Client: What are the two sequences?

Consultant: The target is a bacterial flavin-dependent dehydrogenase: MINKEIIIVGGGPAGAACAWTLKQKGITPLVLDKYSFPRPKVCAGWITPAVFKLLELRGDDYPYTVSQFDRINFHLFGLKIPVPTRQYAVRRYEFDAWLICRAGVPVNTYCVRNIIRKNGFYIIDDQYQCKYLIGAGGTHCPVYKTFFTQTRPRPPKSLIVAVEKEYPYDISHHQCHLWFFDHGLPGYAWYLPKGNNWLNIGIGAKFHTLKQRGQNIMDQWRHFTMDLQKKGFIRENPPIPKGHNYYFQHGPEKYRQDNAFIIGDAAGLSTLDMGEGIHGAVLSGIRVADAIVDNKPFVLPHPPRFSLPKILLPH

The starting design is a 66-residue minibinder: MSREDETDEEFLERLLRKHNYPYYRRGRVYIYRDEDGTVYVYTPDGITFEYDPDDPEERELYERFR

Predicted starting complex, target first:
Amino acid sequence: MINKEIIIVGGGPAGAACAWTLKQKGITPLVLDKYSFPRPKVCAGWITPAVFKLLELRGDDYPYTVSQFDRINFHLFGLKIPVPTRQYAVRRYEFDAWLICRAGVPVNTYCVRNIIRKNGFYIIDDQYQCKYLIGAGGTHCPVYKTFFTQTRPRPPKSLIVAVEKEYPYDISHHQCHLWFFDHGLPGYAWYLPKGNNWLNIGIGAKFHTLKQRGQNIMDQWRHFTMDLQKKGFIRENPPIPKGHNYYFQHGPEKYRQDNAFIIGDAAGLSTLDMGEGIHGAVLSGIRVADAIVDNKPFVLPHPPRFSLPKILLPH
Amino acid sequence: MSREDETDEEFLERLLRKHNYPYYRRGRVYIYRDEDGTVYVYTPDGITFEYDPDDPEERELYERFR
């Protein structure tokens, strides 16, 4: 049985930020992820400047393509509103792999199934043992499922449903576009061109509102991709989207039970307006590492509840 | 080549066939495998989820699909 002081379940941005922070403080955790890296991740890949600041990344430090936008075209009620704003996009395939590699810690490809607490330790599938267990496994995180369903239940009204596809495409429209509320969608759609002829298109919505309106996300995908085809943004055969669910911020801040913690999407930290998850993921990863090393409460002071003020206000 | 009268399930099934994704349908519920080998479940509520082996109904569907 492999014994580590700290095991992190999940190697996405939350887990990688946690591992990186622990390593800088002289502690080497073990990261378990069910996939080897690089691996696909369902996400627009939109990165705010605040995220790069948290990661201590300057523009030249990241060796893969960073797509920079100096404006976003908001479409609201038939009006196109160009908003000057500095925003970035990355491919999560590359970004997640780079982040976990930068952390410089052991990463095992392992799908966690069963976790028990015994004698003050956590035992994972009779193969791993640790004193501190960090759940960074996203919406379906096994740490969340085992220890946090009672103390941090996920209200159905906080569920976000998103579908998107990232694929190679000979891009003719090079600006970022967001469409709000088209076809009654309780959310927004995006067209996000990336470097090296990669395109990410998608839609996200509050599920409870979508269901109350008698809609489903696949119908919305059909309308959206038809609109894109008619406007010349994409060709005739739309891609099949990949689906992902996650939760925006809700309820009491109960992110620790004994020496088990949840961070990122496992904790449901997406912003209430735009469904941005990466900022909360990185911040919570840094903070949980600080809490463990400094033996202080795990608190997420000022988790961002809203993304739009940072997007709309001048720098 | 608009398909304005197409149901959501007909649209999904047309795309699954066009892109050669293996799939199995039970009523209005679909299970399919994408190009990366990831298994998804579609329900009439319009949610496409990665397959959840802890859900007994999804597990039964998966056993017929595999």
């Amino acid at each position: 049985m492999i014994n580590k002081e700290i095991i992190i379940v999940g190697g996405g941005p939350a887990g990688a930020a946690c591992a990186w922070t622990l390593k800088q403080k002289g502690i080497t955790p073990l990261v378990l992820d069910k996939y080897s890296f690089p691996r696909p991740k369902v996400c627009a890949g939109w990165i705010t400047p605040a995220v790069f600041k948290l990661l201590e990344l300057r523009g030249d430090d990241y060796p893969y393509t960073v797509s920079q936008f100096d404006r976003i075209n908001f479409h609201l009620f038939g009006l196109k509103i160009p908003v000057p704003t500095r925003q970035y996009a990355v491919r999560r395939y590359e970004f997640d792999a780079w982040l976990i590699c930068r952390a410089g810690v052991p990463v095992n490809t392992y799908c966690v199934r069963n976790i028990i607490r015994k004698n003050g330790f956590y035992i994972i599938d009779d193969q791993y043992q640790c004193k501190y267990l960090i759940g960074a496994g996203g919406t379906h995180c096994p740490v969340y499922k085992t220890f946090f369903t009672q103390t941090r239940p996920r209200p159905p009204k906080s569920l976000i449903v998103a579908v998107e596809k990232e694929y190679p495409y000979d891009i003719s429209h090079h600006q970022c576009h967001l469409w709000f509320f088209d076809h009654g969608l309780p959310g927004y759609a995006w067209y996000l061109p990336k470097g090296n002829n990669w395109l990410n298109i998608g839609i996200g919505a509050k599920f409870h509102t979508l269901k109350q309106r008698g809609q489903n996300i696949m119908d919305q995908w059909r309308h959206f991709t038809m609109d894109l085809q008619k406007k010349g943004f994409i060709r005739e055969n739309p891609p099949i989207p990949k689906g992902h669910n996650y939760y925006f911020q809700h309820g009491p801040e109960k992110y620790r039970q004994d020496n088990a913690f949840i961070i990122g999407d496992a904790a449901g930290l997406s912003t209430l307006d735009m469904g941005e998850g990466i900022h909360g993921a990185v911040l919570s990863g840094i903070r949980v590492a600080d809490a463990i090393v400094d033996n202080k409460p795990f608190v997420l002071p000022h988790p961002p509840r809203f993304s739009l003020p940072k997007i709309l206000l001048p720098h | 080549m608009s398909r304005e009268d197409e149901t959501d399930e007909e649209f999904l099934e047309r795309l699954l066939r066009k892109h050669n994704y293996p799939y199995y349908r039970r009523g209005r519920v679909y299970i399919y495998r994408d190009e990366d080998g990831t298994v998804y479940v579609y329900t009439p509520d319009g949610i496409t989820f990665e397959y959840d082996p802890d859900d007994p109904e999804e597990r039964e569907l998966y056993e017929r699909f595999r």

Client: What does the site look like?

Consultant: The binder's first helix lies against target Met218, Trp221, Arg222 and Ile240. Its strands and loops meet the target strand running from Lys242 to Asn245, along with several surrounding lysines. All the structures and outcomes here are model predictions, plausible but unverified by measurement.

Client: Binder Glu35 forms a salt bridge with target Lys165. Will the target be bound less tightly after E35Q?

Consultant: Yes, less tightly, the model predicts, and it cannot place the variant reliably. Glutamine keeps the size but drops the charge, so that charge probably matters. The starting design remains the current lead.

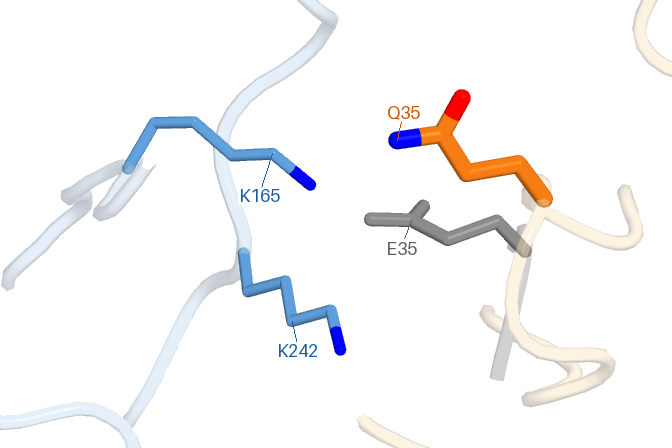
E35Q near target Lys165 and Lys242, with the old side chain gray, the new one orange and target residues blue. The close-ups each come from a single predicted structure, whose polar contacts are dashed; only those that persist from model to model count as bonds in the text.

Client: Binder Phe49, on the fourth strand, rests against target Asn245. Can the F49D variant out-bind the current lead?

Consultant: Yes, it can, by a wide predicted margin, and it becomes the current lead. Asp49 hydrogen-bonds to target His140 and Asn245, polar partners that likely suit a carboxylate better than a phenyl ring. Elsewhere, binder Glu6 gains a salt bridge to target Arg222.

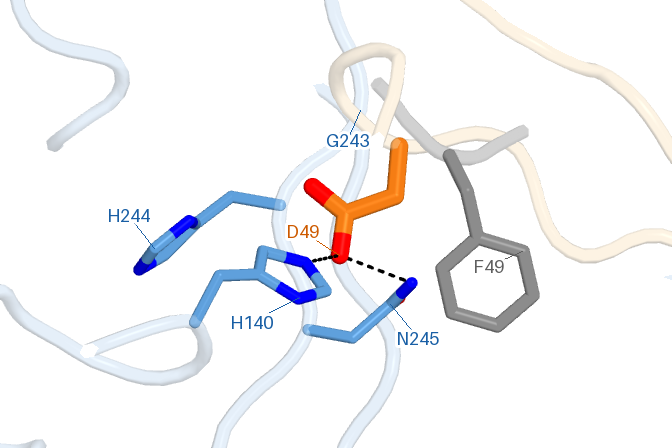
F49D with target His140, Gly243, His244 and Asn245.

Client: Besides that bridge, binder Glu6 has a backbone hydrogen bond to target Arg222. Would E6Q make the binder better?

Consultant: Probably not; it looks unchanged, so Glu6 stays. Gln6 has no lasting contact with the target, which suggests those links contribute little.

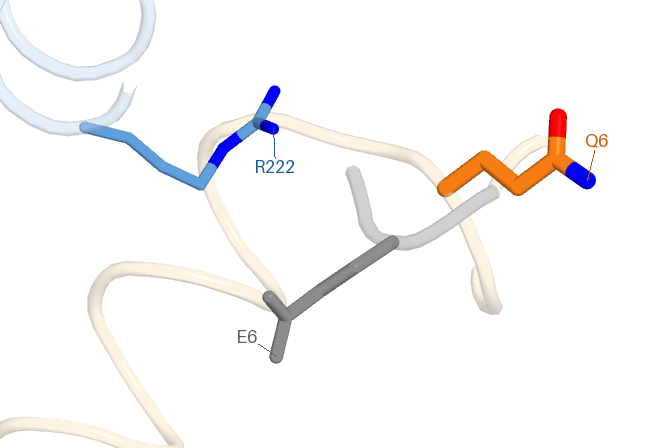
E6Q with target Arg222.

Client: Binder Asp34 pairs with target Lys242, and binder Thr48 grazes target Val163 and Gly243 through Asn245. Predict the outcome of D34E+T48Y on complex formation.

Consultant: Complex formation is predicted to be strongly disfavoured, with no trustworthy pose, and neither mutation is kept. A longer acid may misalign the bridge, or tyrosine may crowd the target strand; the pair cannot tell us which.

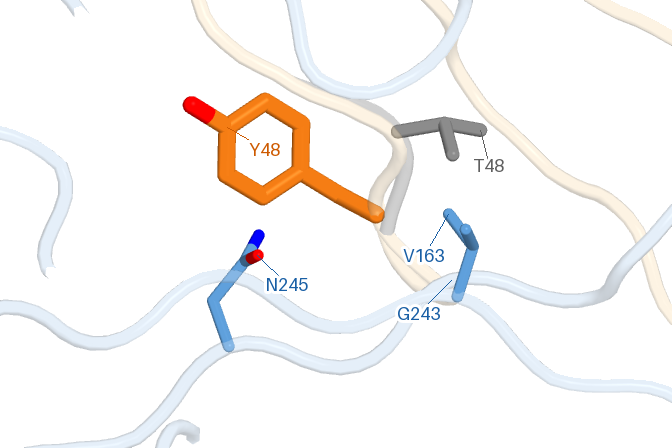
T48Y laid onto the earlier design's pose, with target Val163, Gly243 and Asn245.

Client: Binder Tyr42 hydrogen-bonds to target Asn216 and leans on Met218, while binder Glu35 still pairs with target Lys165. Tell me what E35Q+Y42F does to affinity.

Consultant: It lowers predicted affinity sharply and leaves the pose uncertain, so the current lead stands. Removing the tyrosine hydroxyl may add to the cost of E35Q, but Y42F is not seen alone.

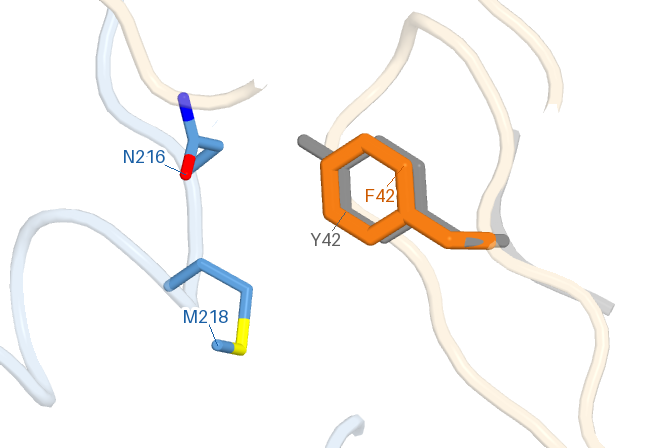
Y42F with target Asn216 and Met218.

Client: Binder Tyr40 lies against target Lys242, and binder Thr48 still only skims the target. Will the target be bound less tightly after Y40F+T48I?

Consultant: No, more tightly, by prediction, and both mutations enter the current lead. Phe40 touches target Lys242 and Gly243. Ile48 nestles against target Met218 and Gly243, with a backbone hydrogen bond to Asn245. Better nonpolar packing probably outweighs a few contacts lost around the binder's first helix, though the credit belongs to the pair.

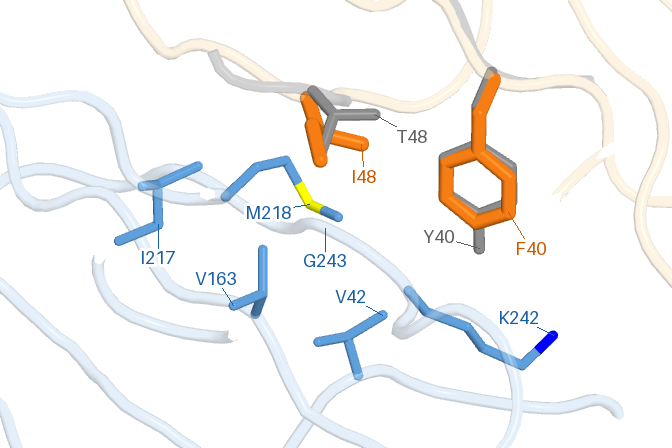
Y40F+T48I with target Val42, Val163, Met218, Lys242 and Gly243.

Client: Binder Phe11 sits against target Met218 and Arg222. Binder Glu50 pairs with target Lys34 and hydrogen-bonds to Tyr35. Can F11L+E50K out-bind the current lead?

Consultant: No, it is predicted to fall far short, without a dependable pose, and is set aside. Leucine offers less surface than phenylalanine, and Lys50 would put a positive charge near target Lys34. Either could be responsible.

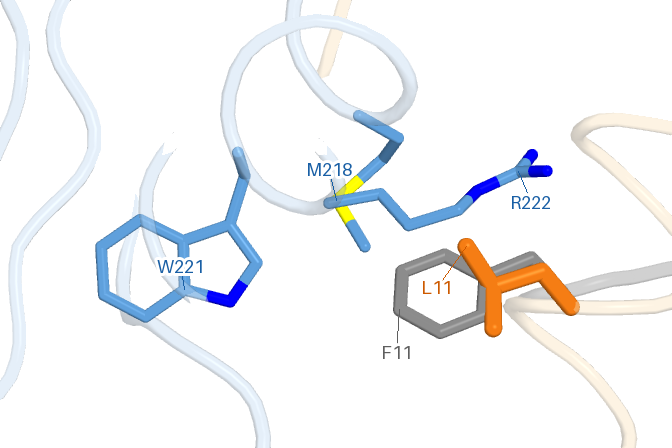
F11L laid onto the earlier design's pose, with target Met218, Trp221 and Arg222.

Client: Binder Pro53, in a loop, just brushes target Arg113. Would P53S make the binder better?

Consultant: Probably not; it looks worse, so Pro53 stays. Ser53 makes no persistent target contact, and binder Asp54 loses its bridge to target Lys145. Proline's rigidity may help hold this loop in shape.

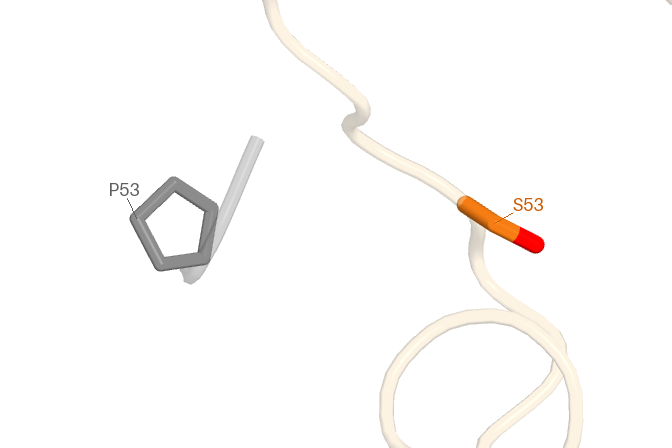
P53S with the old binder laid onto the new pose, and no target residue close enough to draw.

Client: Binder Asp34 bridges to target Lys242, and binder Ile48 contacts target Met218, Gly243 and Asn245. Predict the outcome of D34E+I48Y on complex formation.

Consultant: It is predicted to be heavily disfavoured, so the current lead holds. Glu34 pairs with target Lys165 instead, and binder Glu35 loses that partner. Tyr48 reaches target Val163, Met218 and Pro241 through His244, but touching more residues need not mean fitting better. Glu34 and Tyr48 again appear together, so their effects remain entangled.

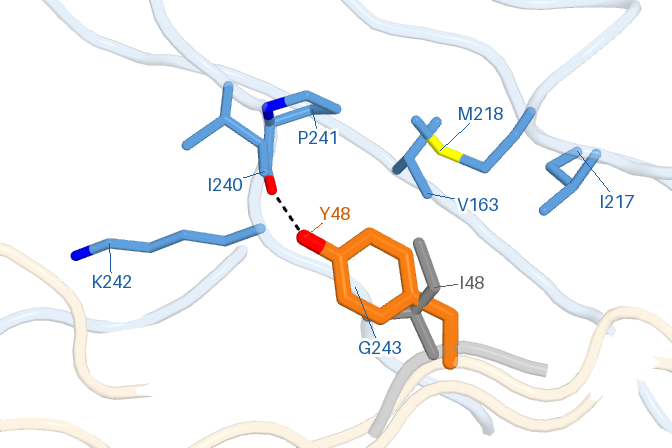
I48Y with target Val163, Met218, Pro241, Lys242 and Gly243.

Client: Binder Asp8 touches target Asn216 and pairs with Arg222, but sits near the like-charged Asp219. Binder Asp54 bridges to target Arg113 and Lys145. Tell me what D8A+D54L does to affinity.

Consultant: It raises predicted affinity, making this the current lead. Ala8 still touches target Asn216, while Leu54 settles against target Arg113 and Pro142. Binder Leu12, Tyr32 and Phe40 also gain packing contacts. Relieved repulsion, added nonpolar contact or both may repay the lost salt bridges.

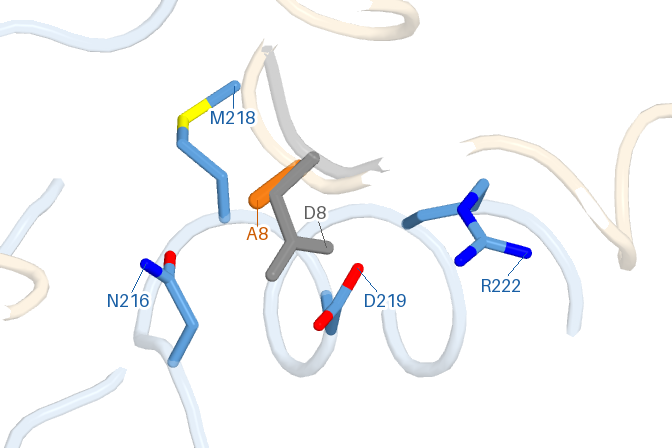
D8A with target Asn216, Met218, Asp219 and Arg222.

Client: Binder Phe40 now lies against target Val42 and Lys242. Will the target be bound less tightly after F40L?

Consultant: No, about equally tightly in the model, and Phe40 stays. Leu40 loses target Val42 but keeps Lys242, so an aromatic ring seems optional here.

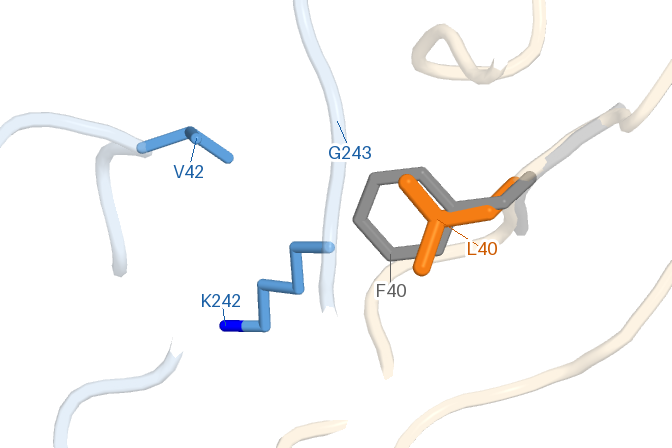
F40L with target Val42, Lys242 and Gly243.

Client: Binder Asp36 touches target Pro40 and pairs with Lys242. The backbone of binder Pro44 hydrogen-bonds to target Asn216. Can D36N+P44A out-bind the current lead?

Consultant: No, the prediction is roughly a tie, and neither is adopted. Asn36 keeps only the contact with target Pro40, and Ala44 has no stable partner. Binder Glu35 picks up a bridge to target Lys242, which may compensate.

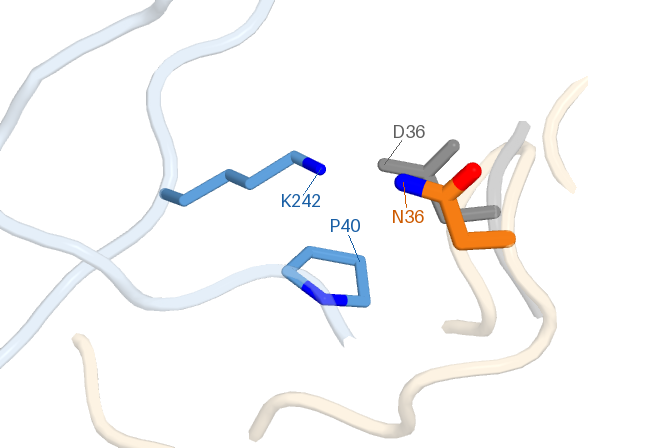
D36N with target Pro40 and Lys242.

Client: Binder Leu54 rests on target Arg113 and Pro142. Would L54F make the binder better?

Consultant: Probably not; it looks unchanged, so Leu54 stays. Phe54 keeps target Arg113 but loses Pro142. The extra bulk apparently buys nothing.

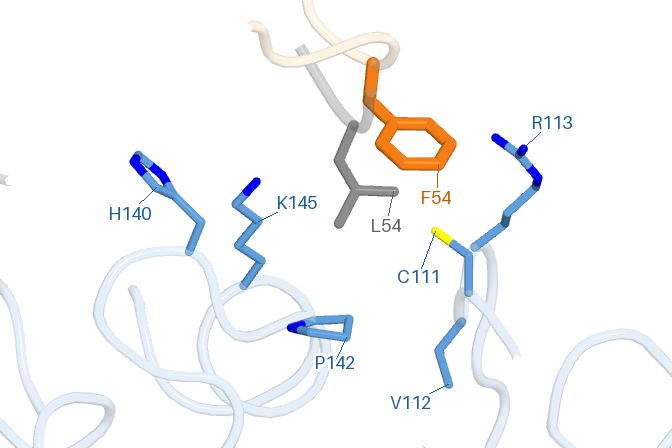
L54F with target Arg113, His140, Pro142 and Lys145.

Client: Binder Ala8 touches target Asn216, and binder Ile48 sits among target Val163, Met218 and Gly243. Predict the outcome of A8S+I48L on complex formation.

Consultant: It is predicted to be essentially unaffected, and the current lead stands. Ser8 still meets target Asn216. Leu48 trades target Met218 for Pro241 and retains the backbone bond to Asn245. Both mutations roughly preserve size and add no charge, which may explain the tolerance.

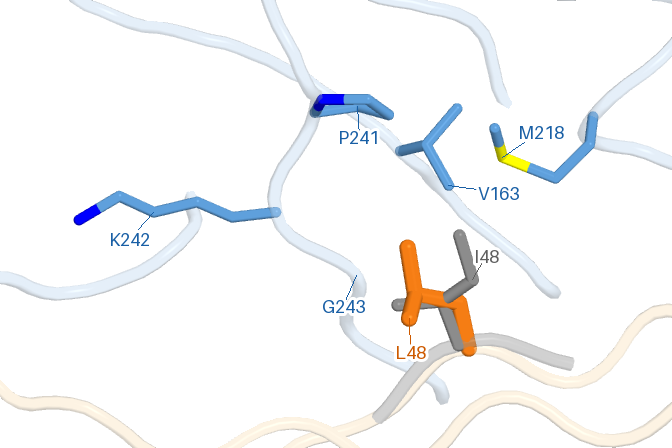
I48L with target Val163, Met218, Pro241, Lys242 and Gly243.

Client: Binder Leu16, in the first helix, presses on target Ile240. Tell me what L16I does to affinity.

Consultant: It lowers predicted affinity steeply, so Leu16 stays. Ile16 still touches target Ile240, and that contact does not explain the drop. Isoleucine branches nearer the backbone and may disturb helix packing. Consistent with a shift, binder Leu12 moves from target Met218 to Ile240, and binder Ile47 leaves target Phe207.

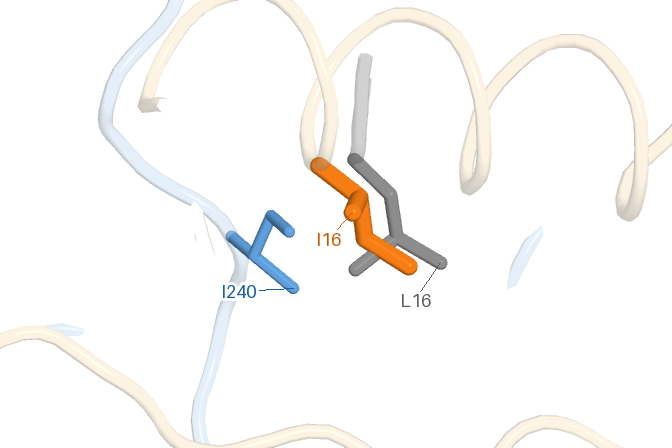
L16I with target Ile240.

Client: Binder Asp34 pairs with target Lys242, and binder Ile48 has its largely nonpolar surroundings. Will the target be bound less tightly after D34Y+I48E?

Consultant: Yes, less tightly, the model suggests, and neither is kept. Tyr34 lies along target Ile240 through Lys242 and hydrogen-bonds to the Pro241 backbone, but the salt bridge is gone. Glu48 hydrogen-bonds to the target's Gly243 backbone while leaving Val163 and Met218. Either the lost bridge or the lost packing could account for it.

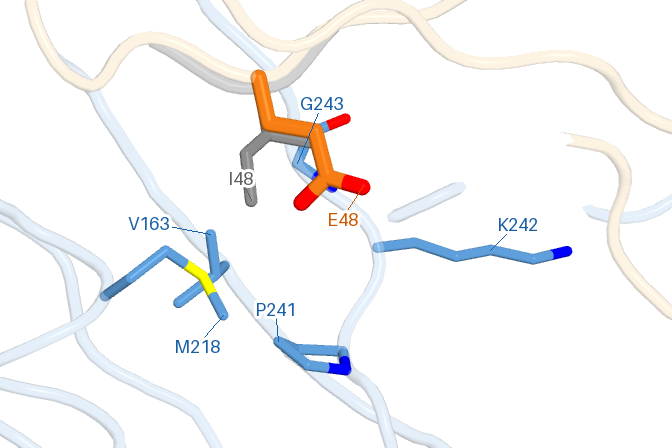
I48E with target Val163, Met218, Pro241, Lys242 and Gly243.

Client: Binder Arg3 makes a backbone hydrogen bond to target Arg222, and binder Glu50 still engages target Lys34 and Tyr35. Can R3H+E50I out-bind the current lead?

Consultant: No, it ties in the model, so the current lead stands. His3 only grazes target Arg222, and Ile50 brushes target Tyr35, Val42, His140 and Gly243. Glu50's bonds therefore look dispensable, hinting that F11L+E50K suffers from the added positive charge or the loss of Phe11.

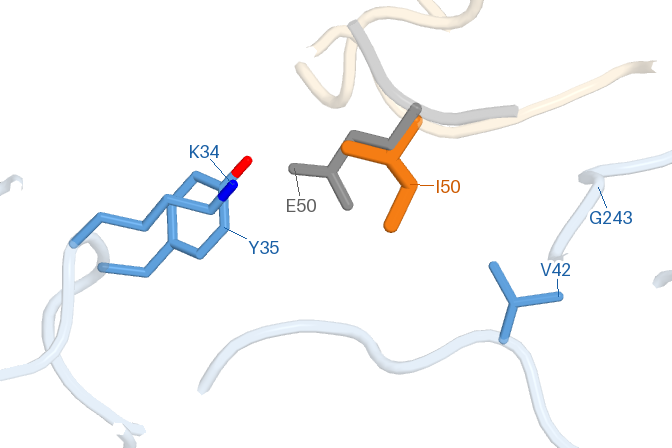
E50I with target Lys34, Tyr35, Val42 and Gly243.

Client: Which design comes out best overall?

Consultant: The one carrying D8A+Y40F+T48I+F49D+D54L. It is predicted to bind far better than the start, with a confidently modelled interface: MSREDETAEEFLERLLRKHNYPYYRRGRVYIYRDEDGTVFVYTPDGIIDEYDPLDPEERELYERFR

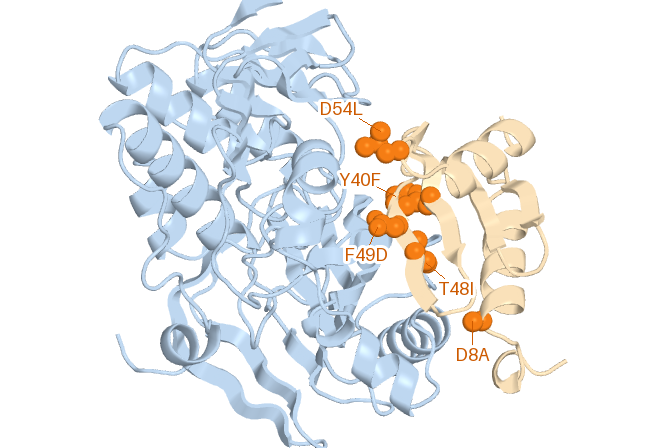
The final complex, with the target pale blue, the binder pale orange and side chains that differ from the start as orange spheres.

Client: So what does this target want from a binder?

Consultant: On the binder's fourth strand, the predictions most clearly favour aspartate at 49, facing target His140 and Asn245. Beside it they favour isoleucine or leucine at 48, near target Val163 and Gly243. In the first helix, they favour keeping Leu16 against target Ile240 and, less certainly, Phe11 against target Met218.

They also favour keeping binder Glu35 for target Lys165, Pro53 in its loop and, on evidence from paired mutations only, Asp34 and Tyr42. A small neutral residue suits binder position 8, and leucine or phenylalanine suits 40 and 54.

Avoid isoleucine at binder position 16, glutamine at 35 and serine at 53. Be wary of tyrosine or glutamate at 48 and lysine at 50, though each appears only alongside another mutation. Several peripheral salt bridges look expendable, so the predictions favour a well-fitted side chain over simply adding contacts.